Antibody variants against a Weeksellaceae plasmid stabilization protein

The target, a plasmid stabilization protein from Weeksellaceae: MAEIKVEWTHFAKKQRDEIFEYWNNRNKSNSYSKKLNLVIKEKTNQLKLQPFSGKKTINETTRMLVFKNYSLIYNIEPETISIISFWENHQNPEALENILGL

The starting antibody Fv: VH: EVQLVESGGGLVKPGGSLRLSCAASGFLILGFSMHWVRQTPEKRLEWVATISESGDKTYFPDSVKGRFTISRDNAKNSLYLQMNSLRAEDTAVYYCARINYFYYGDGPVLRAVWGQGTTVTVSS VL: DIVMTQTPLSLSVTPGQPASISCKSSQRIVNDDGKDLLNWYLQKPGQSPQLLIYYASNRASGVPDRFSGSGSGTDFTLKISRVEAEDVGVYYCMQDFEFPYTFGGGTKVEIK

Modelled complex:
Amino acid sequence: MAEIKVEWTHFAKKQRDEIFEYWNNRNKSNSYSKKLNLVIKEKTNQLKLQPFSGKKTINETTRMLVFKNYSLIYNIEPETISIISFWENHQNPEALENILGL
Amino acid sequence: EVQLVESGGGLVKPGGSLRLSCAASGFLILGFSMHWVRQTPEKRLEWVATISESGDKTYFPDSVKGRFTISRDNAKNSLYLQMNSLRAEDTAVYYCARINYFYYGDGPVLRAVWGQGTTVTVSS
Amino acid sequence: DIVMTQTPLSLSVTPGQPASISCKSSQRIVNDDGKDLLNWYLQKPGQSPQLLIYYASNRASGVPDRFSGSGSGTDFTLKISRVEAEDVGVYYCMQDFEFPYTFGGGTKVEIK
Repeated sequence: MAEIKVEWTHFAKKQRDEIFEYWNNRNKSNSYSKKLNLVIKEKTNQLKLQPFSGKKTINETTRMLVFKNYSLIYNIEPETISIISFWENHQNPEALENILGL
Repeated sequence: EVQLVESGGGLVKPGGSLRLSCAASGFLILGFSMHWVRQTPEKRLEWVATISESGDKTYFPDSVKGRFTISRDNAKNSLYLQMNSLRAEDTAVYYCARINYFYYGDGPVLRAVWGQGTTVTVSS
Repeated sequence: DIVMTQTPLSLSVTPGQPASISCKSSQRIVNDDGKDLLNWYLQKPGQSPQLLIYYASNRASGVPDRFSGSGSGTDFTLKISRVEAEDVGVYYCMQDFEFPYTFGGGTKVEIK
């Protein structure tokens, strides 16, 4: 069985880091961002075992994984899972909903 | 299957215009920098245009700056190159490409996906 | 623009023998993290370019270990330890250190 790698695009990494910075500034502590990062690692590791476990979007290989108040959008590619977007669910990114067919 | 398919090439007279399209399948272009790279008849490869992930930044070499425009439509999963004031030296095979650094383990990994190309011939 | 100079322009190689291609940049192409932003591509006959090497020495996914890259600063080398028939094509070095990103002139590798 081929081992699947989880990779982050620059865009998704930037979105994640901005969310961490928001919480660090709001809480004056990185404690929550560290816990969130562990949850993210746990969820992305689960995708290695079950790549198609996320919610279907516009096509079979682009999926959304929802956890806590966040969503991960990812592409399933040969031997890789590419995290292409990460956002907080109470944001209303209408452009993203249209692209994803939500 | 991850694919990029270019279209819109053809024969055009100097001073003319063409619009190239690139349709992506098997992935969404959302979140990726996208590029146009051309190959001249002499087999030289030249970077022609880059558009950022969000679309807010575009980059062109001096040879095409002011004549070419790059755009993306994430909803149509497509990339475009508008070419104006075409010259004989613009004759080339034009490739659409997804070339991006990904973050994995200790450092970035570079991955590249190229289309098959579309031929543009600028001739009197 | 950064000029990338490849030598030789062509190689004719007996199968199973090594090949070596040189690429020199007109300036240093090392980023703040100490990484050389030098890539190698192969374009096989009738195909689009495919990535072989990035960061001067890192093999791209699926690239056989007979391909190796080395060098730093301005002087870079691609080596093929044992050339096979499927390695025929044109090899290009490319810098993505500063825009416009630029390619070398190419090295044609063929079997004799």

The site combines target strands carrying Glu7, Trp8, Glu77 and Ile84 with helical residues such as His10, Phe11 and Ile99. The starting antibody meets it through the heavy chain. The prefixes H: and L: mark the antibody's heavy and light chains, and residues without a prefix belong to the target. Numbering is sequential along each chain.

All structures and binding outcomes here are computer predictions, not measurements. Each candidate is made from, and compared with, the best design so far, called the template.

In CDR-H3, H:Phe102 rests against target Glu7, Thr9 and Ser82. Is predicted binding preserved in the H:F102V candidate?

Result: Preserved and greatly improved, so this candidate becomes the template. Valine keeps only the Glu7 contact, while H:Leu28 gains Ile84 and H:Leu30 loses Ile99. A compact nonpolar side chain may let the loop settle against the target strand more comfortably than a bulky ring does.

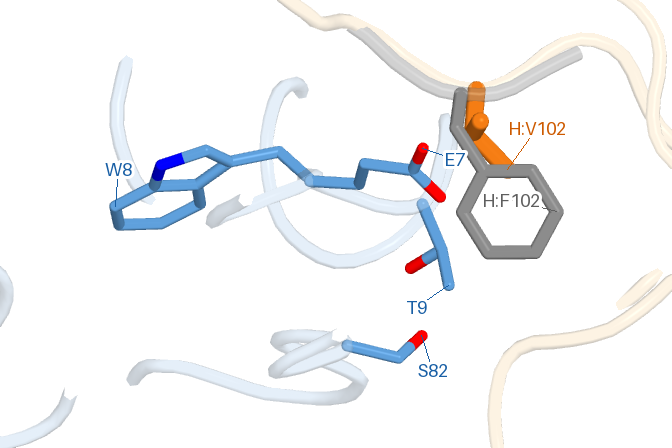
H:F102V beside target Glu7, Trp8, Thr9 and Ser82, with the old side chain gray, the new one orange and target residues blue. Each close-up shows one of several predicted models, with close polar atoms joined by dashes; the description keeps to bonds found in a majority of the models.

H:Tyr103 forms a backbone-to-backbone hydrogen bond with target Trp8, lies against Trp8, His10 and Lys13, and hydrogen-bonds to His10. Would you expect H:Y103K to give a stronger or weaker binder?

Result: Much weaker, by prediction. The model finds no reliable placement for the antibody, so new contacts cannot be read. Lysine lacks the flat ring and would bring positive charge near Lys13, either of which could be costly.

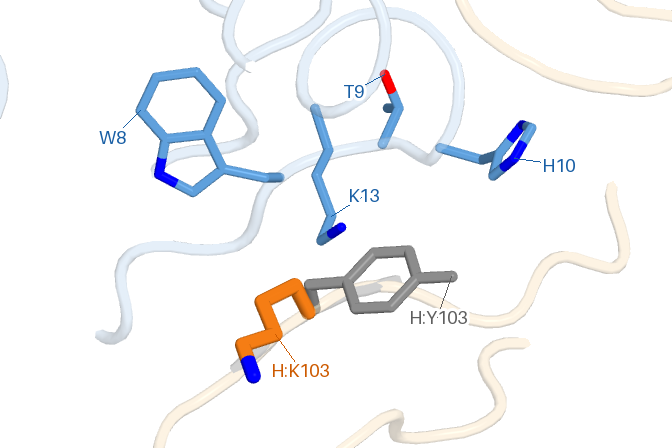
H:Y103K with target Trp8, Thr9, His10 and Lys13.

In CDR-H1, H:Phe32 covers target Thr9 and Ile84. Which direction does predicted binding move with H:F32V?

Result: Sharply downward. Valine only grazes Thr9, and H:Leu30 also loses Ile84, although H:Gly26 gains a backbone hydrogen bond to Asn75. The short side chain probably cannot reach the nonpolar surface that the ring buries.

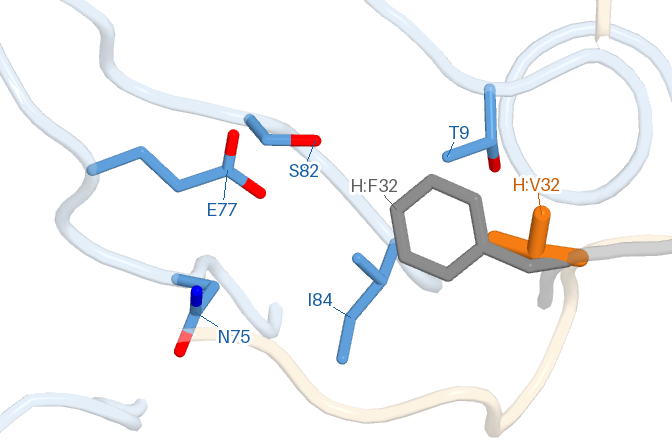
H:F32V with target Thr9, Asn75, Glu77, Ser82 and Ile84.

H:Val102 sits against target Glu7. Does H:V102S make the binder stickier in the model?

Result: No, it is predicted to be far less sticky, and no dependable bound arrangement emerges. Small size alone seems insufficient here. Valine's branched, nonpolar side chain may supply packing and favor an extended backbone in a way that serine does not.

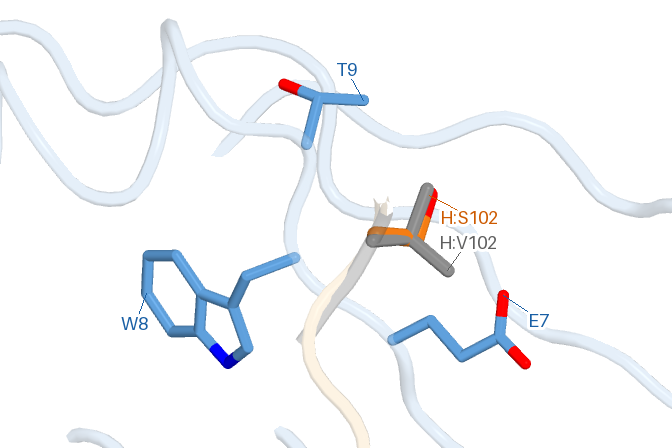
H:V102S with target Glu7, Trp8 and Thr9.

In CDR-H1 of the template, H:Leu30 touches target Ile84 and Leu96. Does H:L30F tighten or loosen the modelled complex?

Result: It tightens the modelled complex, and the substitution is carried forward. Phenylalanine lies against Phe11 and Ile99 instead. H:Glu53 gains contact with His10, while H:Asn74 leaves Ile99 and H:Tyr103 loses its packing against Trp8. The larger ring plausibly does better at bridging these hydrophobic helical residues.

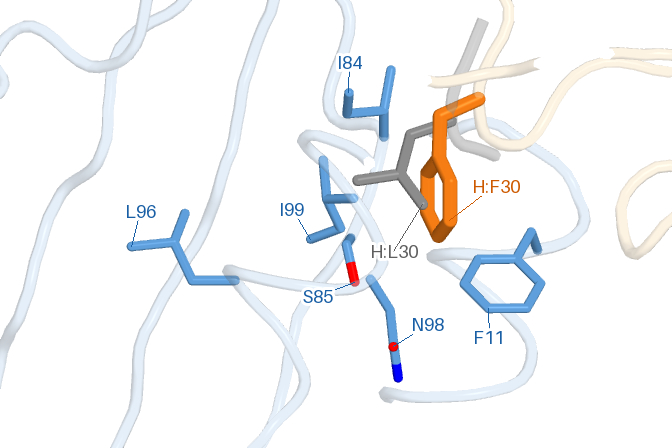
H:L30F with target Phe11, Ile84, Leu96 and Ile99.

H:Val102 still rests on target Glu7. Does H:V102H render the binder less effective in the prediction?

Result: Yes, predicted binding is less effective. Histidine touches Glu7 and adds a hydrogen bond to it, but H:Glu53 no longer packs against His10. The added bond apparently does not pay for putting a ring back in this position.

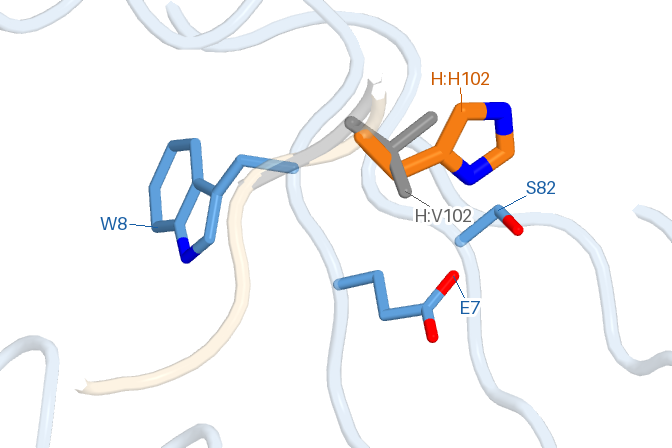
H:V102H with target Glu7, Trp8 and Ser82.

In CDR-H1, H:Leu28 nestles against target Thr62 and Ile84. Is predicted binding preserved with H:L28H?

Result: No, it is reduced. Histidine contacts Ile58 instead and makes a backbone hydrogen bond to Asn75, and the packing of H:Glu53 against His10 disappears. A polar ring is probably a poorer match than leucine for the largely nonpolar patch around Ile84.

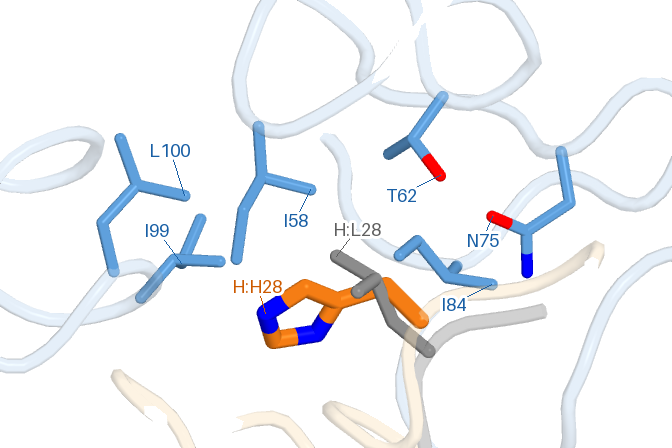
H:L28H with target Ile58, Thr62, Asn75 and Ile84.

H:Phe30 touches target Phe11 and Ile99, and H:Arg98, at the base of CDR-H3, forms a salt bridge with Glu77. Would you call H:F30I + H:R98T a stronger or weaker predicted binder?

Result: Much weaker, and the antibody shifts on the target. H:Ile30 meets Ile58, Thr62, Ile84 and Leu100, with a backbone hydrogen bond to Asn75, while H:Leu28 moves to Thr61 and Asn75. H:Thr98 holds no lasting contact, and H:Val2 leaves Glu77. Losing the salt bridge may contribute, but the effects of the substitutions cannot be separated.

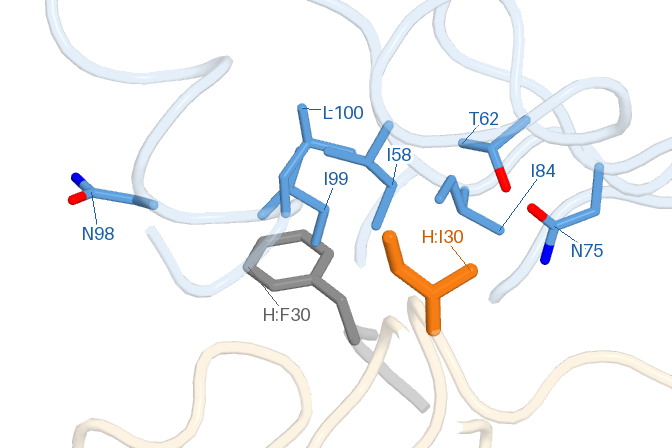
H:F30I with target Ile58, Thr62, Asn75, Ile84 and Leu100.

In CDR-H3, H:Tyr101 only brushes target His10. Which way does computed binding move with H:Y101L?

Result: Steeply downward. Leucine makes faint contact with Trp8, Thr9 and His10. H:Glu53 loses its packing and hydrogen bond with His10, while H:Tyr103 gains a hydrogen bond there. The direct contacts do not explain so large a drop; the tyrosine may help support the loop's shape.

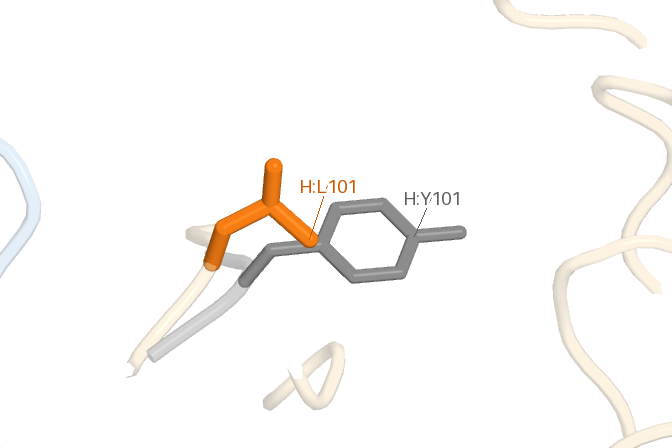
H:Y101L, with no target residue close enough to be drawn.

H:Arg98 pairs its charge with target Glu77. Is H:R98K expected to make the binder stickier?

Result: No, far less sticky in the model. Lysine keeps the charge but scarcely reaches Glu77, and H:Val2 loses its contact with that residue too. Arginine's longer reach and broad guanidinium group probably matter for holding the salt bridge.

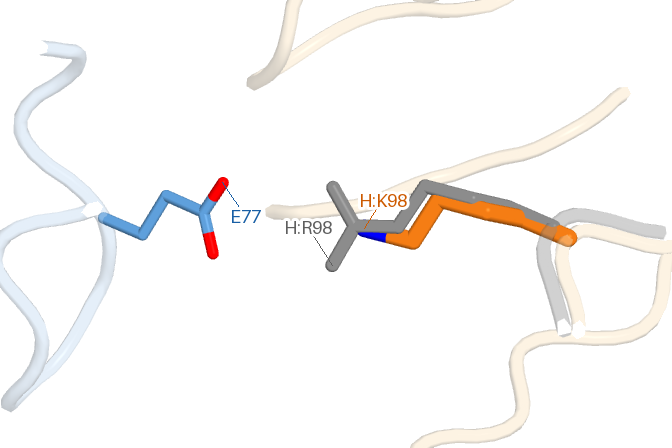
H:R98K with target Glu77.

The template retains the salt bridge from H:Arg98 to target Glu77. In the model, does H:R98S tighten or loosen the complex?

Result: It greatly loosens the modelled complex. Serine has no stable target contact, and both H:Leu28 and H:Phe32 come away from Ile84. H:Arg111 picks up a salt bridge to Glu77 without making up the loss, which suggests that H:Arg98 also helps position CDR-H1.

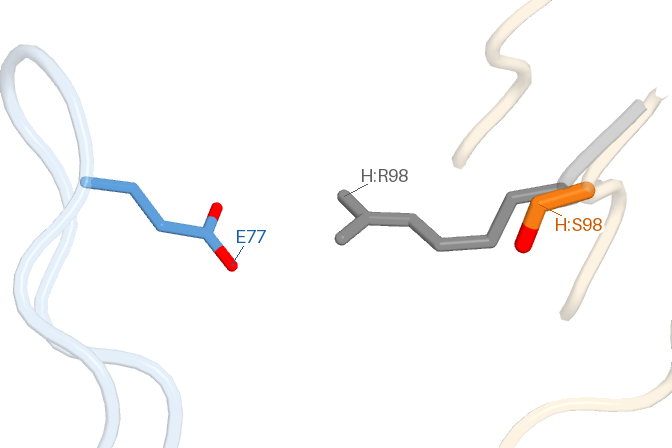
H:R98S with target Glu77.

H:Leu28 lies against target Thr62 and Ile84. Does H:L28N make predicted binding less effective?

Result: Yes, much less effective. Asparagine merely skims these residues and their neighbors, and H:Glu53 loses its hold on His10. Together with the histidine candidate, this suggests that the position needs a hydrophobic side chain, since polar groups are costly to bury without good partners.

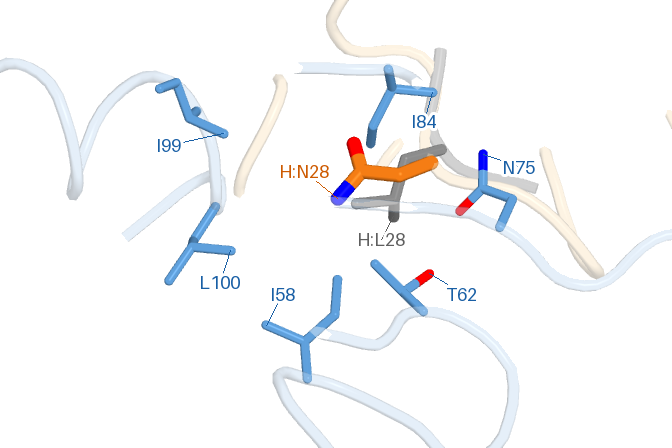
H:L28N with target Ile58, Thr62, Asn75, Ile84, Ile99 and Leu100.

H:Arg98 bridges to target Glu77, and H:Tyr101 lightly touches His10. Does predicted binding survive in the H:R98K + H:Y101D candidate?

Result: No, it is greatly reduced. H:Asp101 gains a backbone-to-backbone hydrogen bond with His10, but H:Glu53 loses its His10 contacts and H:Lys98 has no steady partner on the target. H:R98K alone already causes a large predicted loss, so the aspartate's share is unclear.

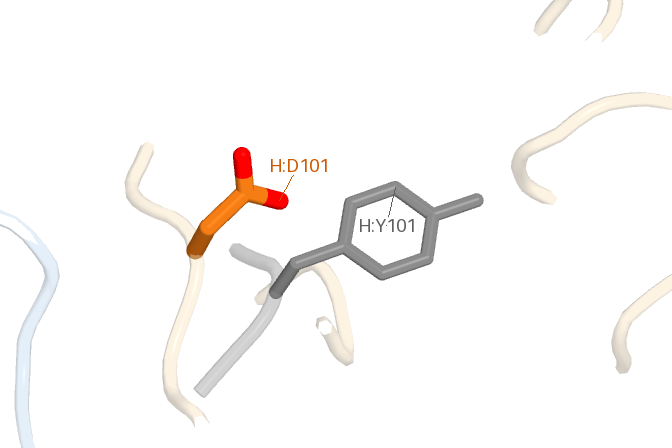
H:Y101D, with no target residue near enough to be drawn.

H:Arg98 pairs with target Glu77, while H:Tyr103 bonds to the Trp8 backbone and leans on His10 and Lys13. Would you expect a stronger or weaker binder from H:R98N + H:Y103N?

Result: A far weaker one, as computed, with no trustworthy bound structure. Short, neutral asparagine can replace neither a salt bridge nor an aromatic surface. Both losses could matter, though this candidate cannot apportion them.

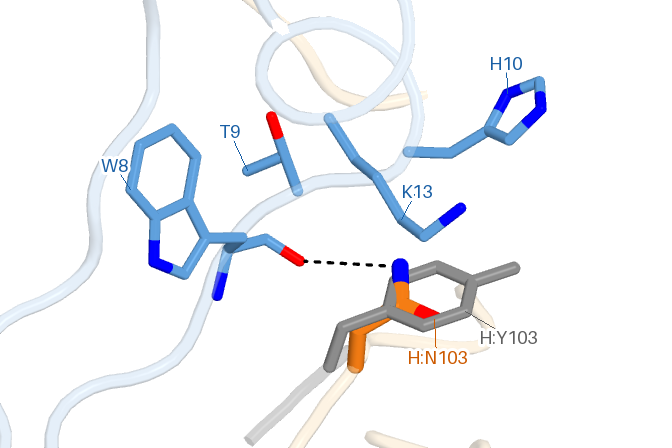
H:Y103N with target Trp8, Thr9, His10 and Lys13.

In CDR-H1, H:Gly31 makes only glancing contact with target Thr9 and Phe11. Which direction does predicted binding take with H:G31P?

Result: Far downward. Proline packs against Thr9, Phe11 and Ile84, but H:Phe32 loses Ile84 and H:Glu53 loses His10. Its rigid ring may distort the loop or crowd its neighbors, gaining contact at their expense.

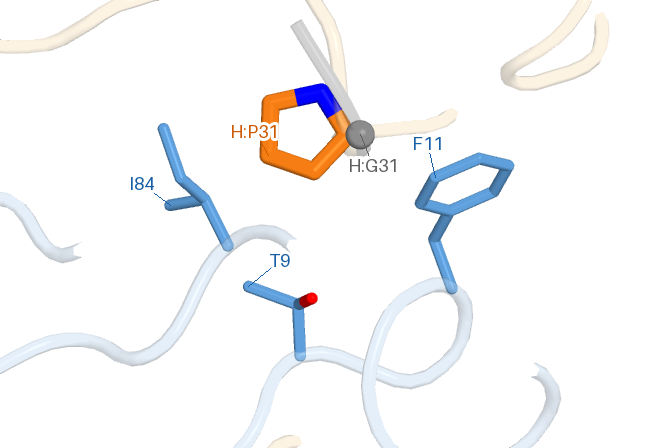
H:G31P with target Thr9, Phe11 and Ile84.

In CDR-H2, H:Glu53 hydrogen-bonds to target His10 and touches His10 and Phe11, while H:Gly105 in CDR-H3 has no regular target contact. Does H:E53D + H:G105D make the modelled binder stickier?

Result: Yes, it is predicted to be stickier, and both substitutions join the template. H:Asp53 keeps the His10 hydrogen bond and the Phe11 contact, and H:Asp105 forms a salt bridge with Lys41. H:Ser54 now touches Phe11, H:Tyr104 hydrogen-bonds to Glu7, and H:Arg111 bridges to Glu77 and no longer sits near the like charge of Lys5. Better charge pairing is a likely reason, but neither substitution can be credited alone.

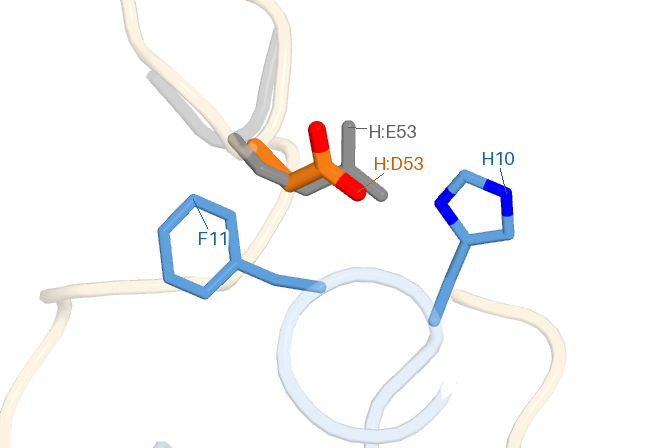
H:E53D with target His10 and Phe11.

H:Tyr103 holds the backbone of target Trp8 and rests on His10 and Lys13, while H:Arg111 in CDR-H3 forms salt bridges with Glu7 and Glu77. Does H:Y103F + H:R111N tighten or loosen the computed complex?

Result: It loosens the computed complex severely, leaving the antibody's placement uncertain. Phenylalanine keeps the ring but drops the hydroxyl, and asparagine removes the charge that pairs with the glutamates. Either change, or both, could be responsible.

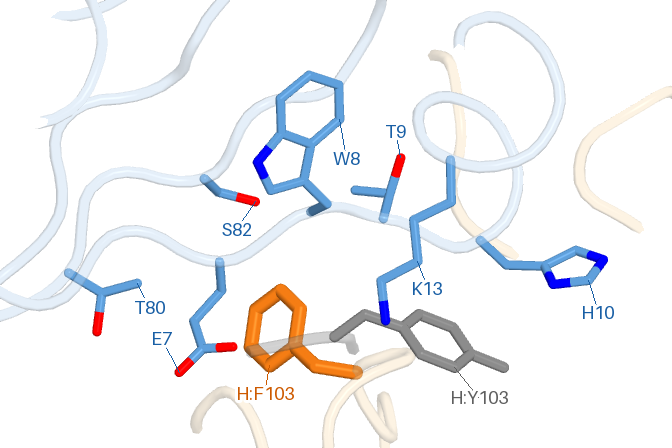
H:Y103F with target Glu7, Trp8, His10 and Lys13.

In this template, H:Arg98 shares its salt-bridge partner, target Glu77, with H:Arg111. Does H:R98K render the binder less effective here, according to the model?

Result: Yes, predicted binding is less effective. Lysine makes no persistent target contact, H:Val2 loses Glu77, and H:Leu28 and H:Phe32 lose Ile84, with H:Leu28 gaining Ile58. The penalty is milder than in the earlier template, perhaps because the added salt bridges cushion it.

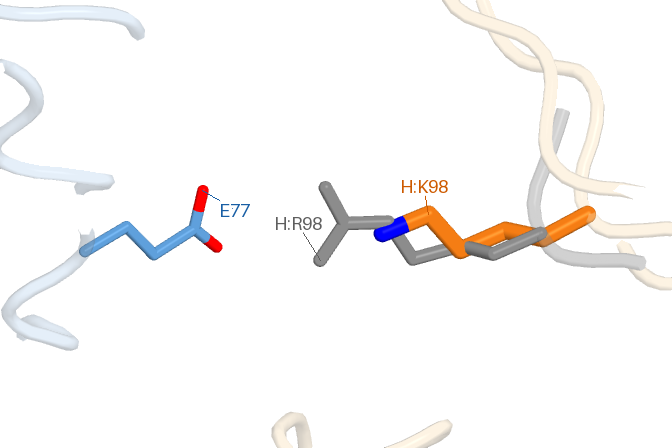
H:R98K with target Glu77.

The best design overall carries H:L30F + H:E53D + H:F102V + H:G105D. It is predicted to bind far better than the start, and its interface is modelled with confidence.

Its sequence: VH: EVQLVESGGGLVKPGGSLRLSCAASGFLIFGFSMHWVRQTPEKRLEWVATISDSGDKTYFPDSVKGRFTISRDNAKNSLYLQMNSLRAEDTAVYYCARINYVYYDDGPVLRAVWGQGTTVTVSS VL: DIVMTQTPLSLSVTPGQPASISCKSSQRIVNDDGKDLLNWYLQKPGQSPQLLIYYASNRASGVPDRFSGSGSGTDFTLKISRVEAEDVGVYYCMQDFEFPYTFGGGTKVEIK

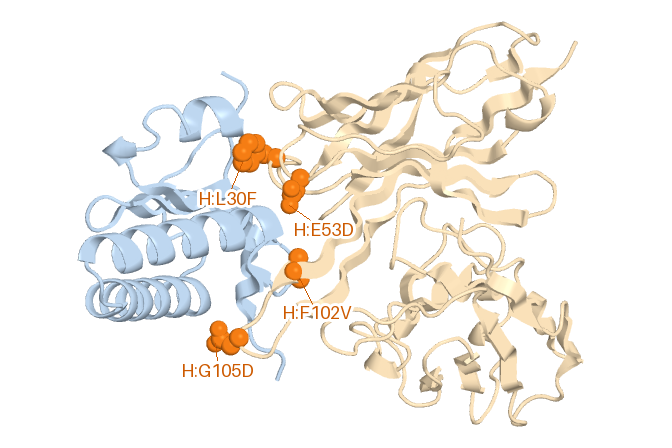
The whole final complex, with the target pale blue, the binder pale orange and the side chains that differ from the start shown as orange spheres.

Against this target, the predictions favor a hydrophobic CDR-H1: leucine at H:28 against Thr62 and Ile84, phenylalanine at H:30 against Phe11, Asn98 and Ile99, and phenylalanine at H:32 over Thr9 and Ile84, with glycine kept at H:31. In CDR-H3 they favor tyrosine at H:101, compact nonpolar valine at H:102, and tyrosine at H:103, whose backbone pairs with Trp8 while the residue rests on His10 and Lys13.

They also favor complementary charges, above all arginine at H:98 for Glu77. Arginine at H:111 for Glu7 and Glu77, and aspartates at H:53 and H:105 for His10 and Lys41, belong to the preferred design, although their support comes only from paired substitutions. The predictions argue against polar residues at H:28, proline at H:31, a small side chain at H:32, leucine at H:101, rings or serine at H:102, lysine at H:103, and replacing H:Arg98, even with a residue of the same charge.